User: What stands out about the binding site on this target, a DNA-binding helix-turn-helix protein from Leptospira?

Expert: An isoleucine, lying on a helix among leucines and charged side chains. No binding has been measured here; all structures and outcomes are computed predictions.

User: The target is MTDEAKRLQKFMKQLGLTQVQIANETGYSQASISRYINGRDMDMQFLLKLKERYNANPIWFPTGEGSMFLSSSEELDKQTDEIRFLIRGLKEREGMLQFVQRIVKTTDSEWKKVQEMVRLLLGQDD

The starting minibinder is MSQALFDHIHDFFARGISSTEGFFRFILRYIDIYREDNGDPDIPANDALDALERDLDAYLAWAKQ

Folding the sequences together gives this model.
């Protein structure tokens, strides 16, 4: 059984969906759903129907990356606002972009040293 | 917005990245893709960042439909 088929079965179990219910909601035949469950590669049109009907994350099924469901509108707004704050900081502070470019290239060991130095210099309250 | 830039933005949100490091890597990768799409490695980073802000607005409009 493919990892994609295992994730489809996990998705169905989590939502309490039968093959018939998915067929009805997506406009696919029950035979097609049965073939997907048994390891046939899920085509993109089917994945987009799952996105449309259940807010399913189409990347999650073939890759296992991300979450089973897409973020809500409110979560997208929050993530986007955070990215905008970071962009503003990269633009406004002289040398900030170059600094960030340097840190993302550090090894895990170097990164931990940078984090500890920041804590010592600036204090850390979350 | 090119397909490569759209895919990069969509992939970021679909993966659910929430760390500051993840956000910075996303931004830096966007700049690289933007320069590649325009065939100009010398595009100023701030121009690419301005483009990212516009592409985020377009992506949100698409995602909320």
């Amino acid at each position: 059984m493919t990892d994609e088929a295992k994730r489809l079965q996990k998705f169905m179990k989590q939502l309490g969906l039968t093959q018939v219910q998915i067929a009805n909601e997506t406009g696919y035949s029950q035979a097609s759903i049965s073939r997907y469950i048994n390891g046939r590669d899920m085509d993109m049109q089917f994945l987009l129907k799952l996105k449309e009907r259940y807010n399913a994350n189409p990347i999650w099924f073939p890759t296992g990356e991300g979450s089973m469901f897409l973020s809500s509108s409110e979560e997208l707004d929050k993530q986007t606002d955070e990215i905008r704050f970071l962009i503003r900081g990269l633009k406004e502070r002289e040398g900030m972009l170059q600094f960030v470019q340097r840190i993302v290239k550090t090894t895990d060991s170097e990164w931990k040293k940078v984090q500890e130095m920041v804590r010592l210099l600036l204090g850390q309250d979350d | 917005m090119s397909q490569a830039l759209f895919d990069h933005i969509h992939d970021f949100f679909a993966r659910g990245i929430s760390s500051t490091e993840g956000f910075f890597r996303f931004i830096l990768r966007y700049i690289d893709i933007y320069r590649e799409d325009n065939g100009d490695p010398d595009i100023p980073a701030n121009d690419a960042l301005d483009a990212l802000e516009r592409d985020l607005d377009a992506y949100l409009a698409w995602a909320k439909q």

How do they meet?

Expert: That isoleucine is the target's I83, and the binder surrounds it with F12 and F13 from helix 1, F26 and I27 from helix 2, and L56 from helix 3. Salt bridges flank this greasy center.

User: Judge the mutant with A to Y at position 63: does predicted binding drop?

Expert: No, it holds steady. A63, in helix 3, only grazes the target's L76. Tyrosine rests against L76 and hydrogen bonds to the backbone of S71, but the extra contact brings no clear gain. The starting design remains the running best.

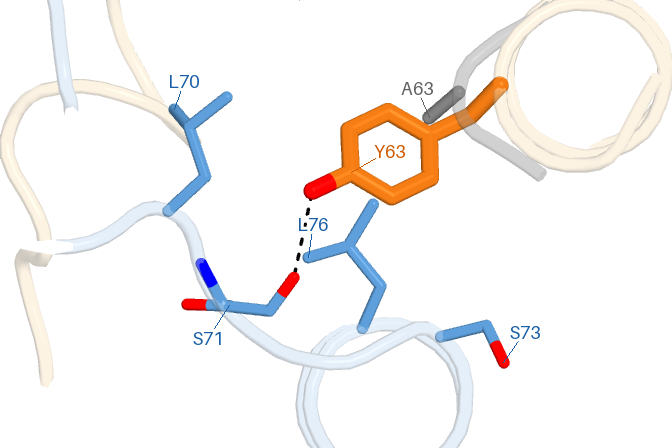
A to Y at position 63 near L70, S71, S73 and L76, with the old side chain gray, the new one orange and target residues blue. In every panel, a dashed line is a polar contact in that particular model; a bond that most other predictions lack is treated as absent in the text.

User: With F to V at position 13 and R to Y at position 25, is modelled binding tightened or loosened?

Expert: Loosened, by the look of it. F13 lies against the target's L76, Q79 and I83, which the smaller valine hardly reaches. In helix 2, R25 touches the target's V104 and hydrogen bonds to its backbone, while tyrosine finds no stable partner. Either loss could be responsible.

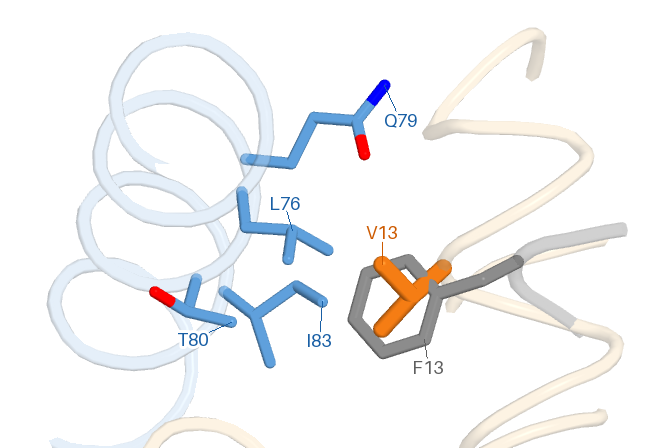
F to V at position 13, with the target's L76, Q79, T80 and I83.

User: Give a predicted verdict on F to L at position 24: tighter, looser or the same?

Expert: The same. F24, in helix 2, covers the target's L86, L90 and V100. Leucine gives up L90 but keeps the others, so this hydrophobic patch seems not to need a ring. The mutation is set aside.

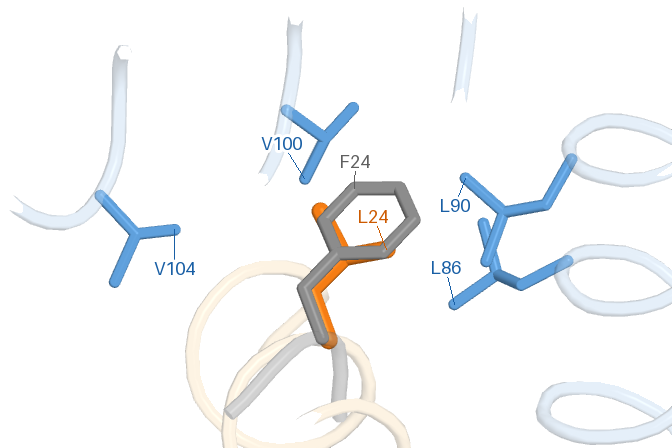
F to L at position 24, with the target's L86, L90, V100 and V104.

User: Tell me what F to E at position 24 and I to V at position 27 do to predicted affinity.

Expert: They lower it. Glutamate still reaches the target's L86 and V100, but puts a charge on a greasy surface. Valine touches L86 in place of I83 and L90, which I27 reaches. Burying a charge and shortening a central side chain are both plausible costs.

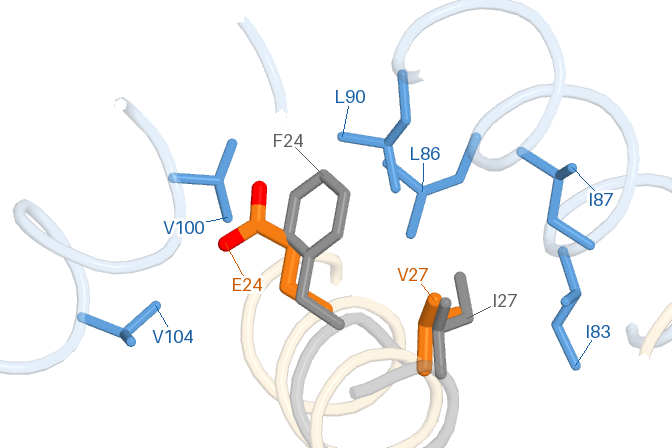
F to E at position 24 and I to V at position 27, with the target's I83, L86, I87, L90, V100 and V104.

User: Are F to W at position 13 and L to F at position 56 predicted to strengthen or weaken binding?

Expert: To weaken it, and by a lot. W13 keeps the target's L76 and Q79 and adds S71, but leaves I83. F56 keeps T80 and also leaves I83, as does the binder's unchanged I27. The larger rings may spoil the fit around that isoleucine, though their effects can't be separated.

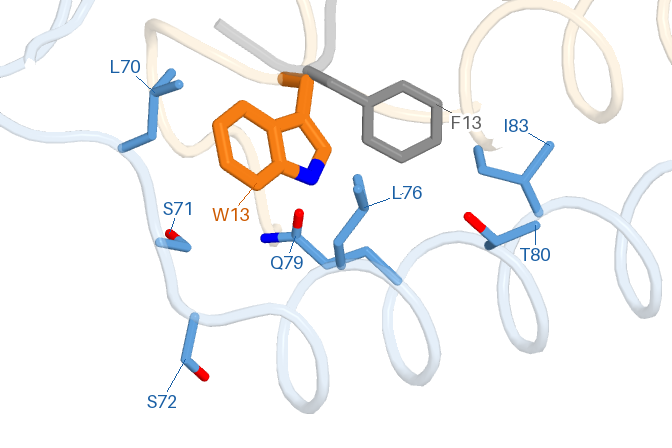
F to W at position 13, with target residues including S71, L76, Q79 and I83.

User: Judge E to Y at position 21 with I to S at position 27: does computed binding drop?

Expert: Yes, it drops. E21, in helix 2, has no lasting contact, whereas tyrosine meets the target's I103, V104 and W111 and hydrogen bonds to V104's backbone. However, the binder's R25 loses its own bond there, and S27 leaves I83 and merely brushes L90. As with valine, a smaller residue at 27 may leave the center underfilled.

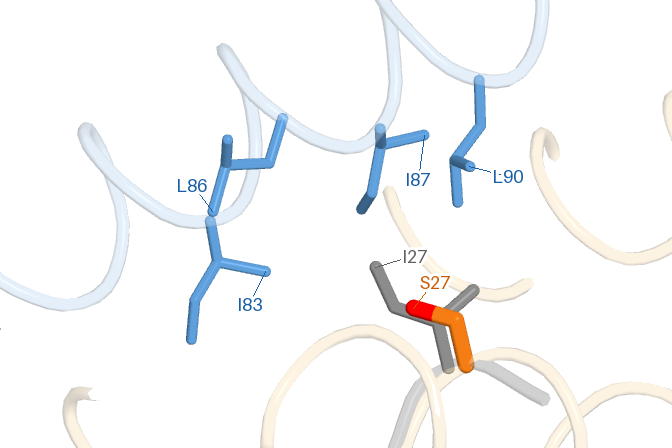
I to S at position 27, with the target's I83, L86, I87 and L90.

User: With F to Q at position 12 and K to S at position 64, is predicted binding tightened or loosened?

Expert: Seemingly neither. Q12 leaves the target's I83 and just skims Q79, and S64, in helix 3, loses the salt bridge to D77. The binder's A14 and R15 also lose their bonds to N57 and E65. The contacts don't explain why this costs so little. The running best is unchanged.

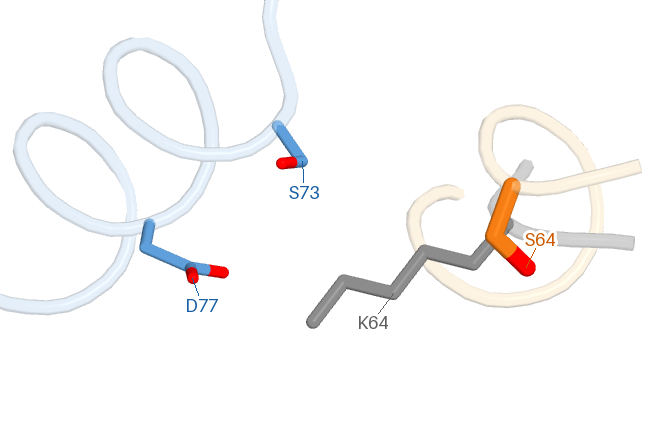
K to S at position 64, with the target's S73 and D77.

User: What is the predicted verdict on E to L at position 21 with L to E at position 28?

Expert: Looser. L21 gains contact with the target's V104, but the binder's R25 loses it. L28, in helix 2, sits against Q101 and V104, while glutamate only grazes Q101. A charge probably suits that largely nonpolar spot poorly, though position 21 may share the blame.

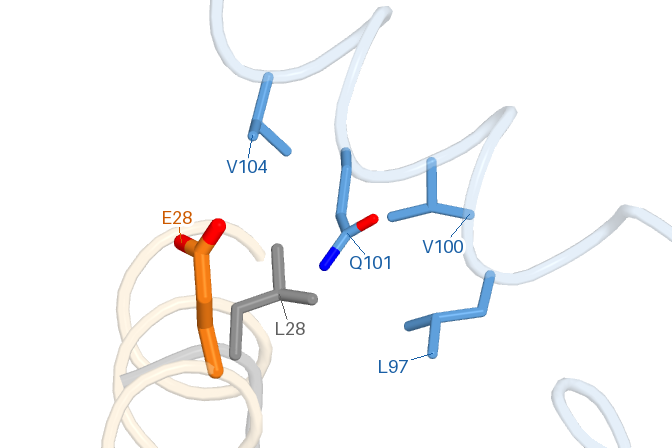
L to E at position 28, with the target's L97, V100, Q101 and V104.

User: What do R to Y at position 15 and L to W at position 56 do to expected affinity?

Expert: They lower it. Y15, in helix 1, trades a salt bridge with the target's E65 for contact with I59. W56 keeps T80 and I83 and hydrogen bonds to T80, but the binder's F12 comes off I83. Crowding at 56 would fit both this mutant and the one carrying phenylalanine there, but neither isolates it.

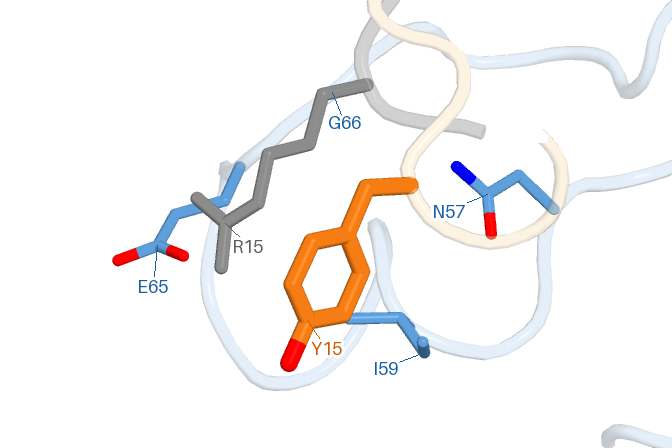
R to Y at position 15, with the target's N57, I59, E65 and G66.

User: Are F to M at position 26 and K to R at position 64 predicted to strengthen or weaken binding?

Expert: Neither; predicted binding stays about the same. Methionine takes over the ring's contact with the target's I83, and arginine preserves the salt bridge to D77. Each keeps the old chemistry, which likely explains the tolerance. The starting design is still the running best.

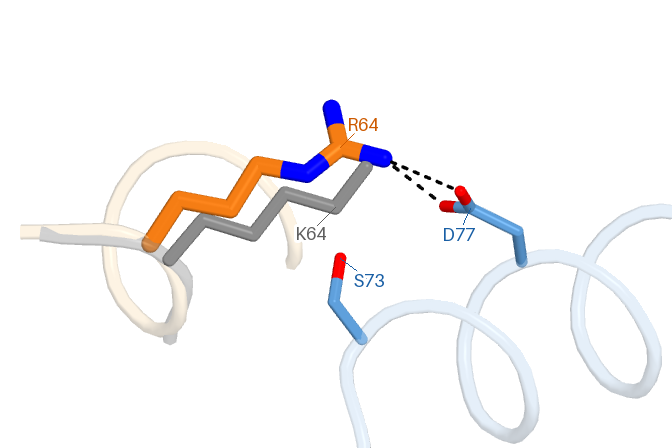
K to R at position 64, with the target's S73 and D77.

User: Judge S to K at position 18 with F to K at position 23: does modelled binding drop?

Expert: No, it climbs. S18, in the loop after helix 1, has no regular partner, while lysine forms a salt bridge with the target's E75. F23, in helix 2, lies against E82 and L86. K23 pairs with E82's charge and runs along I83 and L86. Both lysines appear to suit this acidic border, and the mutant becomes the running best.

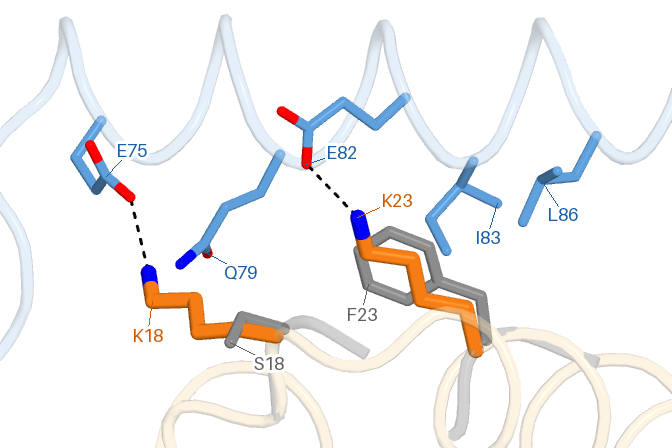
F to K at position 23 and S to K at position 18, with the target's E75, Q79, E82, I83 and L86.

User: With F to L at position 24 on this background, is predicted binding tightened or loosened?

Expert: Seemingly neither. This time leucine keeps the target's L86 and L90 and lets go of V100. It again looks like an adequate substitute, and the running best retains F24.

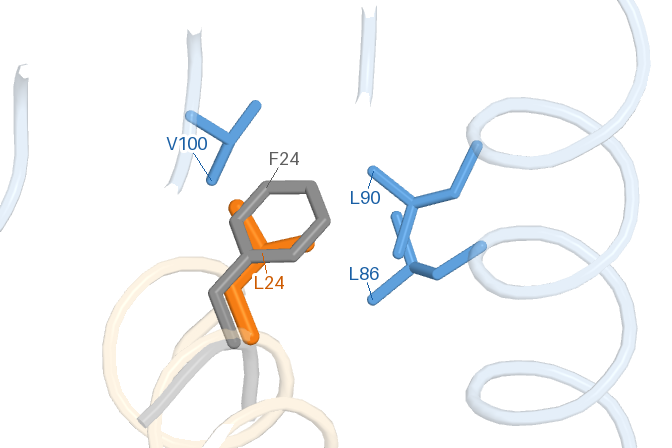
F to L at position 24, with the target's L86, L90 and V100.

User: Give a predicted verdict on A to L at position 14.

Expert: Tighter. Like alanine, leucine at this helix 1 position touches the target's I59 and makes a backbone hydrogen bond to N57. Elsewhere, the binder's I27 gains L86 and K64 gains S73. The larger side chain may cover I59 more fully, though its unchanged partners leave the reason open. L14 joins the running best.

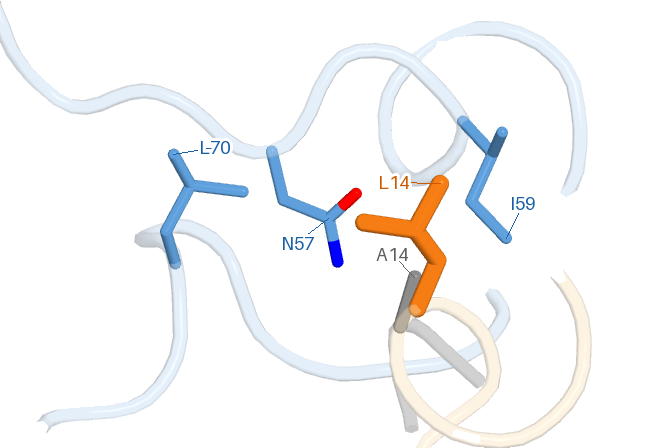
A to L at position 14, with the target's N57, I59 and L70.

User: Tell me what K to F at position 18 does to computed affinity.

Expert: It lowers it. Phenylalanine leans on the target's Q79 but cannot replace the salt bridge to E75, and the binder's F13 loses Q79. As the only mutation, it suggests that a positive charge serves better here than hydrophobic bulk.

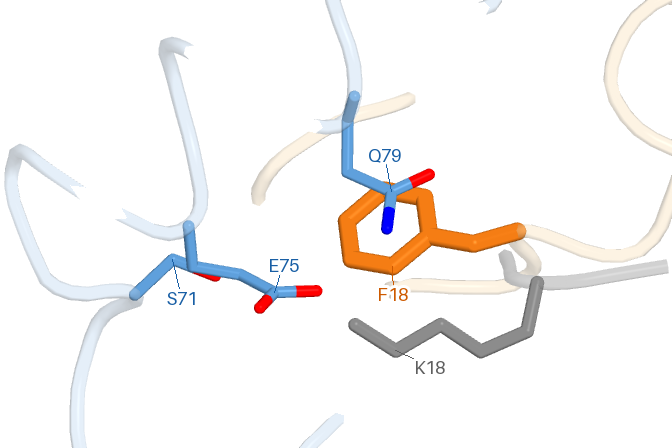
K to F at position 18, with the target's S71, E75 and Q79.

User: Are L to A at position 14 and K to S at position 18 predicted to strengthen or weaken binding?

Expert: To weaken it. A14 retains the target's N57 and I59, but S18 loses E75. Both mutations restore starting residues, and the decline agrees with the earlier single mutations favoring L14 and K18.

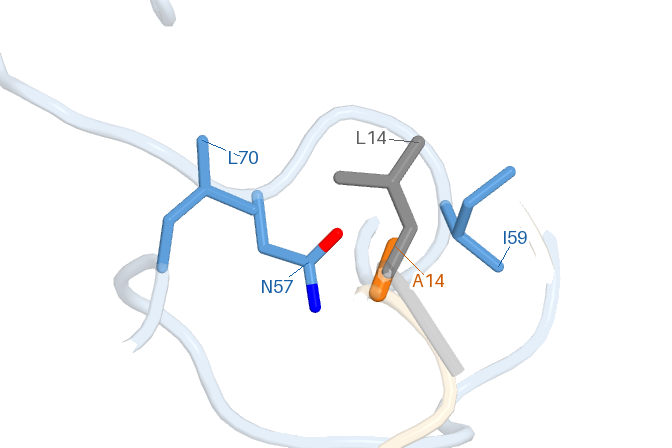
L to A at position 14, with the target's N57, I59 and L70.

User: Judge F to L at position 24 with A to Y at position 63: does predicted binding drop?

Expert: No, it climbs. L24 holds the target's L86 and L90 while releasing V100. Y63 turns a glancing touch on L76 into fuller contact with L76 and S73, plus a hydrogen bond to S71's backbone. The binder's K18 and K23 also engage Q79, which F13 leaves. Each mutation alone changes little on earlier backgrounds, so the gain may depend on their pairing or on the mutations already adopted. Both enter the running best.

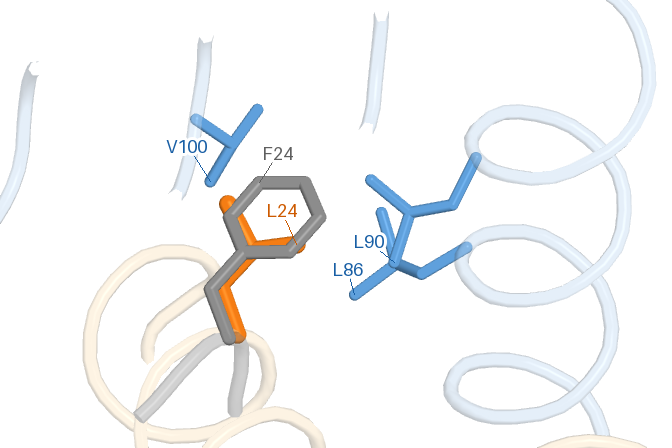
F to L at position 24, with the target's L86, L90 and V100.

User: Which design is best overall?

Expert: That last mutant, which carries L14, K18, K23, L24 and Y63 and is predicted to bind far better than the start. Its sequence is MSQALFDHIHDFFLRGIKSTEGKLRFILRYIDIYREDNGDPDIPANDALDALERDLDAYLAWYKQ

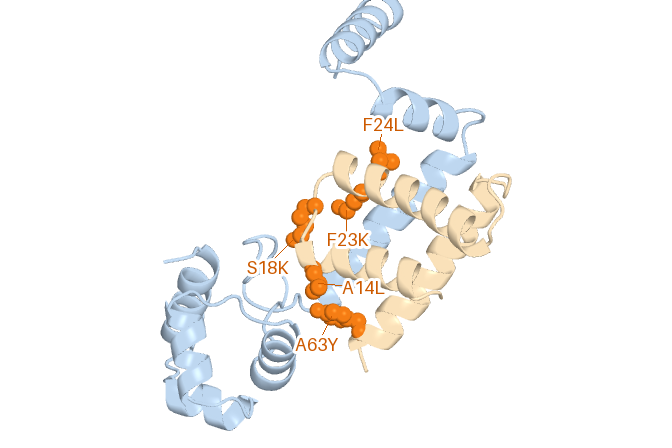
The final complex, with the target pale blue, the binder pale orange and side chains that differ from the start as orange spheres.

User: What does this target want from a binder?

Expert: The predictions favor a close hydrophobic fit along the target's L76, I83, L86, I87 and L90. On the binder, that means F13, I27 and L56, with phenylalanine or leucine at 24. L28 and R25 extend the interface to the target's V104, and leucine at 14 suits I59.

Around that center, they favor lysines at binder positions 18 and 23, facing the target's E75 and E82, and in this setting a tyrosine at 63 reaching S71. The binder's D50, E53 and D57 pair with the target's R84 and K91, though no mutant tests them. Positions 12, 26 and 64 seem more forgiving.

They disfavor phenylalanine at 18. On the weaker evidence of paired mutations, they also disfavor valine or tryptophan at 13, smaller residues at 27, rings at 56, and glutamate at 24 or 28.